# Shaping a nanobody interface against NosL

The target is the nitrous oxide reductase accessory protein NosL from Pseudomonadota.

Target sequence: MKRRLFLAGLGAACCSRLLHAQALPKPDRKDLCPVCGMLVAKYPNWLATIVWPDGHAHFFDGAKDMFKFLQDLPKYAPGHRAGEISRILVTDFYNLERIDARQAWYVIGSDVYGPMGHEFVPLASKADAGDFQKEHKGRSVLAFDQISPALVAQVDAGKF

Starting nanobody, numbered sequentially along the chain: QVQLQESGGGLVQAGGSLRLSCAASAALSDFYTVGWYRQAPGKERAAAAAAFISGRTRAADSVKGRFTISRDNAKNTVYLQMNSLKPEDTAVYYCAALSRYERGKTYWGQGTQVTVSS

All structures and effects on binding described here are computed by a structure prediction model, and none is measured in a laboratory.

## CDR3 and a CDR2 salt bridge

The first mutant combines R58T in CDR2 with G104Y and T106Y in CDR3, and predicted affinity falls relative to the parent, the best design so far. In the parent, Arg58 forms a salt bridge with NosL Asp128, Thr106 hydrogen-bonds to NosL Asn45, and Gly104 grazes the target's loops. The mutant has no reliable pose, and no single mutation can be blamed. The starting design remains the parent.

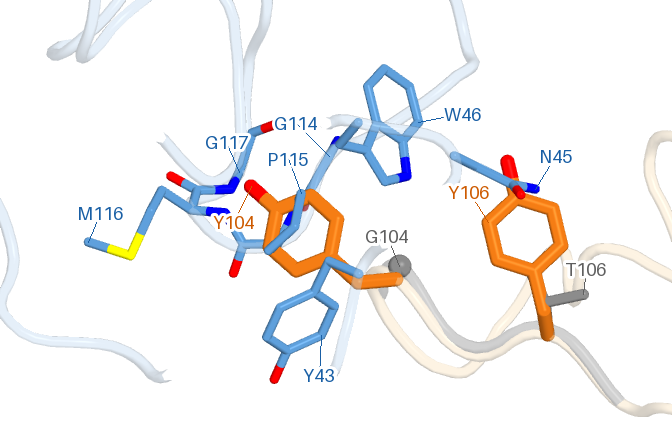
G104Y and T106Y overlaid on the parent's pose near NosL Tyr43, Asn45 and Trp46, with old side chains gray, new ones orange and target residues blue. In every panel, a dashed line is a polar contact in that particular model; a bond that most other predictions lack is treated as absent in the text.

R103I, in CDR3, is expected to hurt badly. The parent's Arg103 lies against NosL Tyr113 and Gly117, whereas the model cannot place the mutant with confidence. A short, branched isoleucine may be unable to stretch along this loop as arginine does.

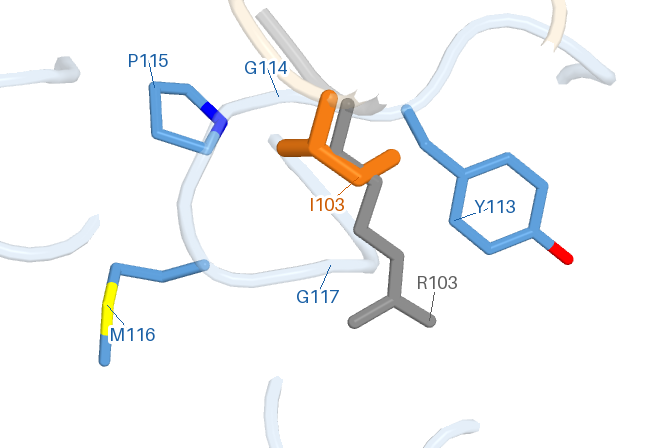
R103I on the parent's pose, beside NosL Tyr113 to Gly117.

With G104V, predicted affinity falls steeply. The binder's Gly104 makes only light contact with NosL Tyr43, Trp46, Tyr113, Gly114 and Pro115, yet valine leaves the complex uncertain. Light contact need not mean spare room: glycine may let CDR3 approach closely, or adopt a backbone shape that other residues resist.

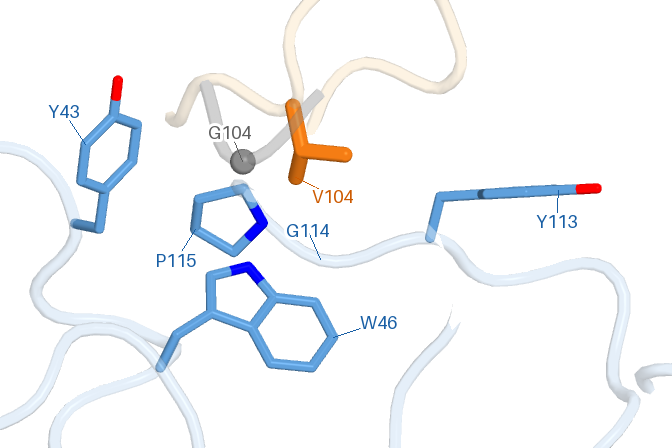
G104V on the parent's pose, among NosL Tyr43, Trp46 and Tyr113.

## CDR1 and CDR3 along the target's Asp111 to Gly117 loop

The CDR1 mutant Y32N is inferior by the score. The parent's Tyr32 rests on NosL Asp111 and Val112 and hydrogen-bonds to the Asp111 backbone. Asparagine can also form hydrogen bonds but probably lacks the necessary reach and surface, though its own contacts cannot be assigned.

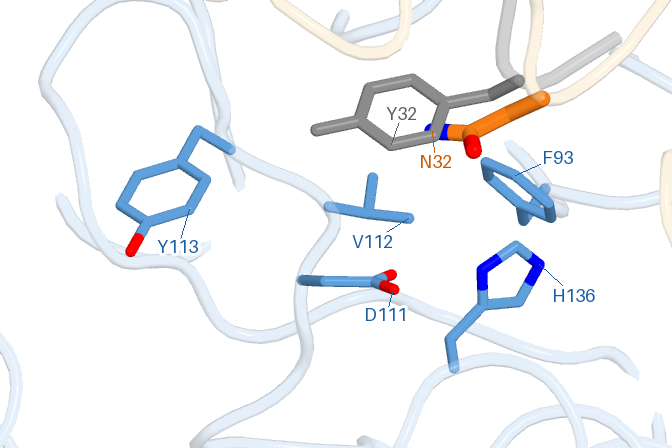
Y32N beside NosL Asp111, Val112 and His136.

Back in CDR3, G104K is predicted to be severely damaging. Glycine's glancing contacts around NosL Trp46 and Tyr113 give way to an unresolved pose. Flexible, charged lysine fares as poorly as branched, nonpolar valine, which suggests that losing glycine is itself the problem.

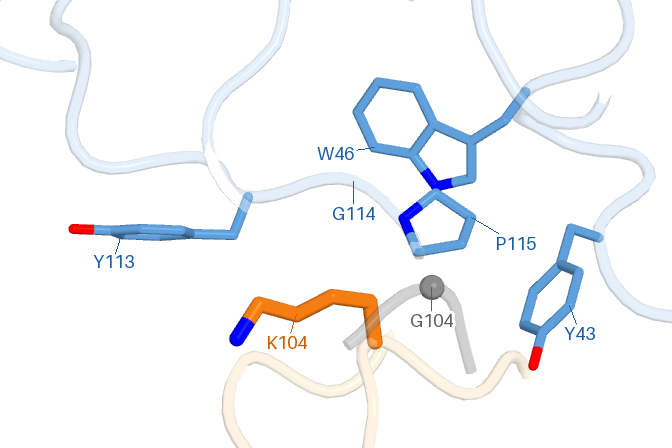
G104K on the parent's pose, near NosL Trp46, Tyr113 and Pro115.

## The acidic helix and the aromatic loops

Pairing R56Q in CDR2 with T106S in CDR3 lowers predicted affinity. The parent's Arg56 leans on NosL Tyr94 and forms salt bridges with Asp131 and Glu135 on a target helix. Serine keeps a hydroxyl that might still reach NosL Asn45, while glutamine gives up the charge. That loss is a plausible cause, but the mutations are not separated and the pose is unreliable.

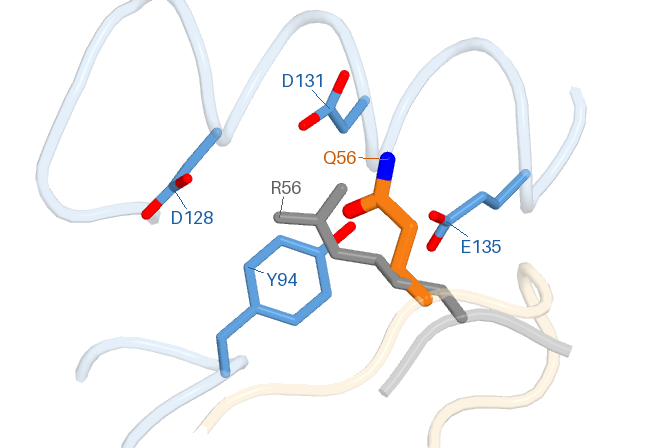
R56Q on the parent's pose, facing NosL Tyr94, Asp131 and Glu135.

Together, Y32M, L98I and R103L are far inferior by the score. The original residues meet NosL at Asp111 and Val112, at Phe93, and at Tyr113 and Gly117, respectively. All the replacements are nonpolar, and no convincing complex emerges. Hydrophobicity alone seems a poor substitute for the original shapes and polar groups.

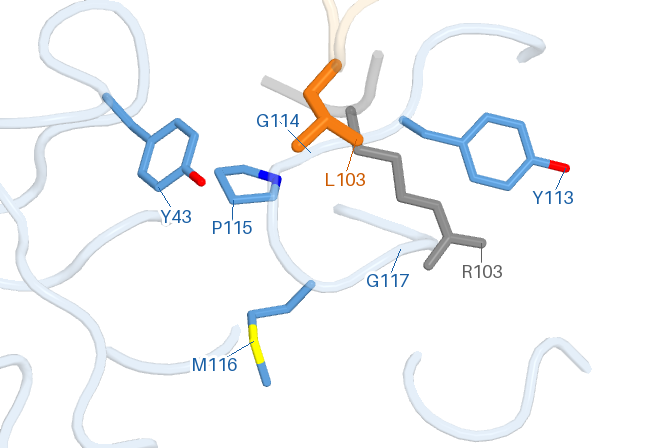
R103L near NosL Tyr43, Tyr113 and Gly117.

R58L, in CDR2, is expected to hurt. Leucine cannot keep arginine's salt bridge with NosL Asp128, and the mutant's placement is uncertain. Because this mutation stands alone, it suggests more directly that the acidic helix favors a positive partner.

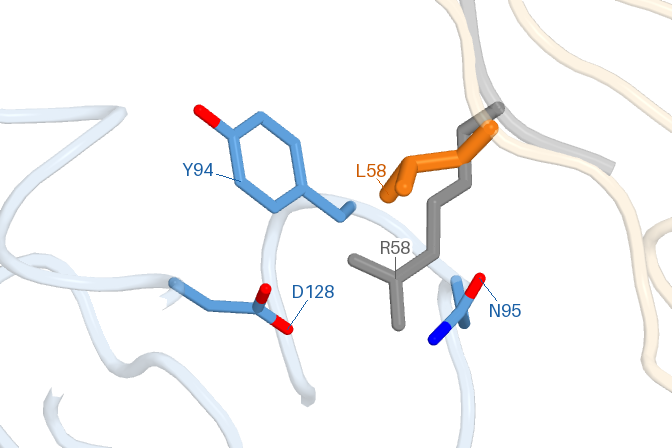
R58L on the parent's pose, near NosL Tyr94, Asn95 and Asp128.

For L98A, in CDR3, predicted affinity falls. The parent's Leu98 sits against the ring of NosL Phe93. The model offers no dependable pose with alanine, whose methyl group is probably too short to maintain this hydrophobic contact.

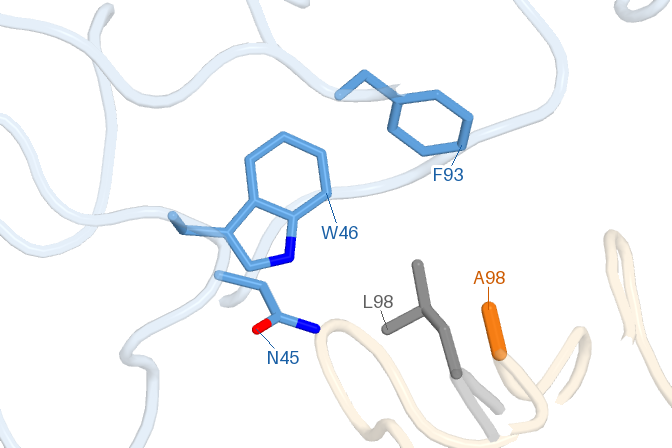
L98A near NosL Asn45, Trp46 and Phe93.

The combination of Y32S and R56K is predicted to be damaging, so the starting design is still the parent. Serine lacks the ring that covers NosL Asp111 and Val112. Lysine keeps a positive charge for NosL Asp131 and Glu135, but loses arginine's flat, hydrogen-bonding guanidinium group. With the pose unresolved, either change could be responsible.

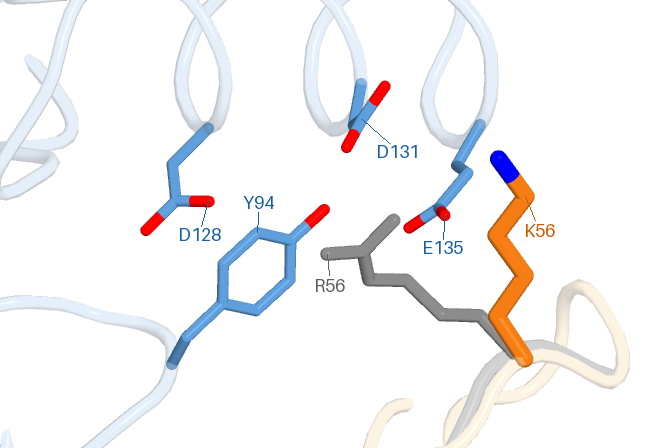
R56K on the parent's pose, beside NosL Tyr94, Asp131 and Glu135.

## CDR3 beside the target's Asn45 and Tyr113

With T106H, in CDR3, predicted affinity rises sharply. Histidine keeps threonine's hydrogen bond to NosL Asn45 and adds packing against both Asn45 and Leu96. Its ring probably suits this mixed patch by offering a polar group and a broad face together.

The pose also shifts. The binder's Tyr32 reaches NosL His136, framework Tyr37 hydrogen-bonds to the backbone of NosL Tyr94, and Phe52 trades NosL Phe93 for Glu135, against which the binder's Ser54 no longer packs. Some of the gain may therefore arise away from the mutation. This mutant becomes the parent.

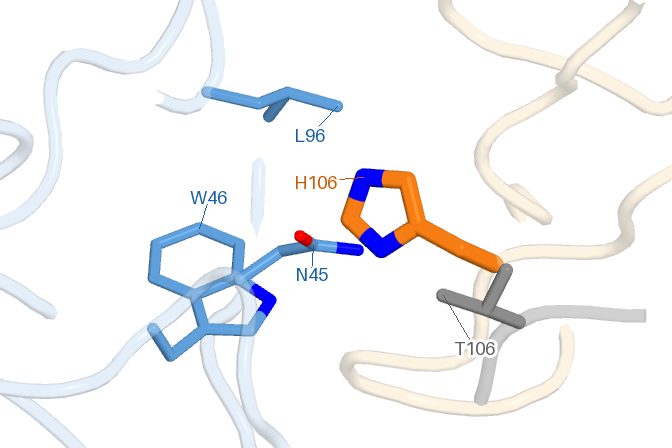
T106H beside NosL Asn45, Trp46 and Leu96.

On this parent, R58K with R103E is expected to hurt greatly, and neither is kept. Arg58 now touches NosL Tyr94 as well as pairing with Asp128, while Arg103 still lies on NosL Tyr113 and Gly117. Lysine preserves charge and glutamate reverses it. Given R103I, losing Arg103 is a likely cause, although the mutant gives no trustworthy pose to check.

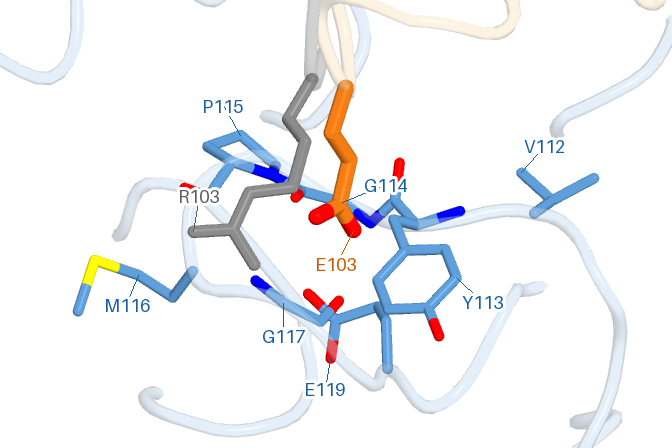
R103E on the parent's pose, near NosL Tyr113, Gly117 and Glu119.

## CDR2 at the target's Glu135

The CDR2 mutant carrying F52M and S54Y is far superior by the score and becomes the parent. Beforehand, Phe52 contacts NosL Tyr94 and Glu135, and Ser54 hydrogen-bonds to that glutamate through both backbone and side chain. Afterward, Met52 has no consistent target contact and Tyr54 only brushes Glu135, while the backbone of framework Ala47 gains a hydrogen bond to NosL Glu97. These contacts do not explain so large a gain, and neither mutation can be credited alone.

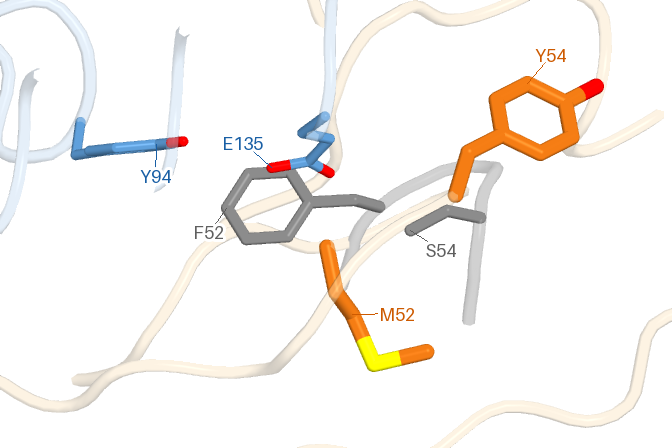
F52M and S54Y near NosL Tyr94 and Glu135.

## CDR1 and the wider interface

When Y32Q, R58Y and H106T are made together, predicted affinity falls a long way, and the parent is retained. The mutations remove the ring facing NosL Asp111, Val112 and His136, the charge paired with Asp128, and the ring against Asn45 and Leu96. The new contacts cannot be modelled with confidence, but earlier single mutants suggest that each position could contribute.

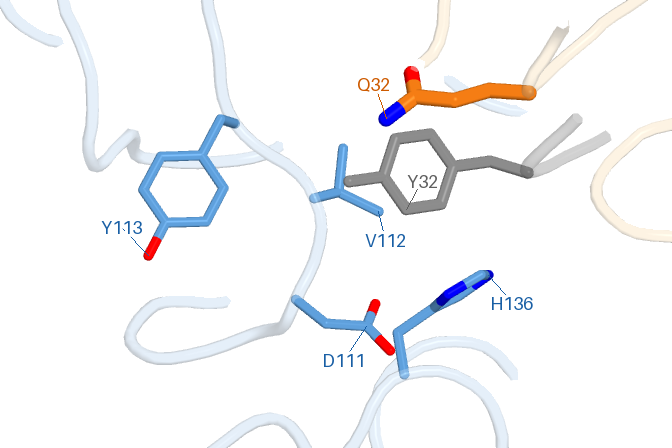
Y32Q beside NosL Asp111, Val112 and His136.

Y32W and T33Y in CDR1, combined with the reversion Y54S in CDR2, are predicted to be advantageous, and all are kept. Trp32 still covers NosL Asp111, Val112 and His136 but loses tyrosine's hydrogen bond, suggesting that aromatic surface matters more here than the hydroxyl. Tyr33 keeps threonine's contact with NosL Phe93 and adds a hydrogen bond to its backbone.

Ser54 again hydrogen-bonds to NosL Glu135. Nearby, the binder's Arg56 gains a hydrogen bond to NosL Tyr94 and recovers its packing and salt bridge with Glu135. The gain belongs to the combination, since none of these mutations is tested alone.

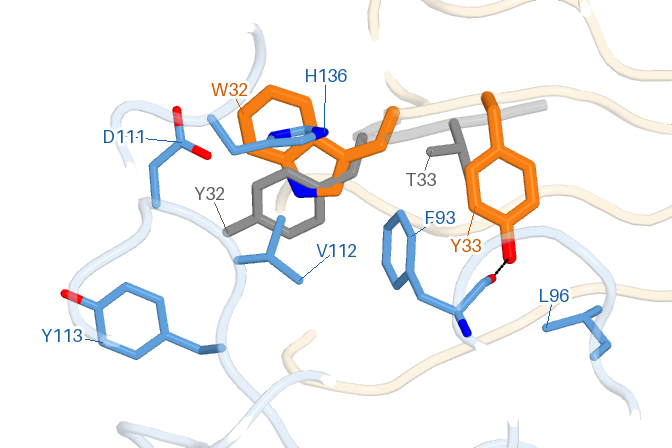
Y32W and T33Y near NosL Phe93, Asp111, Val112 and His136.

## The whole interface

The best design overall carries Y32W, T33Y, F52M and T106H, and its predicted affinity is far above that of the starting nanobody.

Final sequence: QVQLQESGGGLVQAGGSLRLSCAASAALSDFWYVGWYRQAPGKERAAAAAAMISGRTRAADSVKGRFTISRDNAKNTVYLQMNSLKPEDTAVYYCAALSRYERGKHYWGQGTQVTVSS

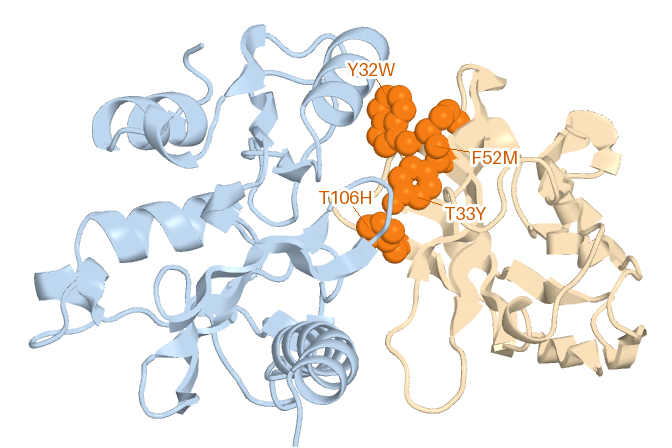
The final complex, with NosL pale blue, the nanobody pale orange and side chains that differ from the start as orange spheres.

Against NosL's loops, the predictions favor rings: a large aromatic at binder position 32 over Asp111 and Val112, and histidine at 106 against Asn45 and Leu96. The binder's Tyr33 and Leu98 cover NosL Phe93, while framework Tyr37 and Trp108 add hydrogen bonds and meet NosL Leu96. CDR3 does best with Arg103 along NosL Tyr113 and with Gly104, whose backbone hydrogen-bonds to NosL Trp46 and Tyr113 in the final model.

Against the acidic helix, they favor arginine at binder positions 56 and 58, pairing with NosL Asp131 and Glu135, and with Asp128, respectively. Met52, which finally rests on NosL Tyr94, and Ser54 belong to the best combination, though their individual worth is unclear.

The predictions argue against adding a side chain at binder position 104, replacing Arg103, giving up the ring at 32, shortening Leu98 or removing positive charge opposite the helix.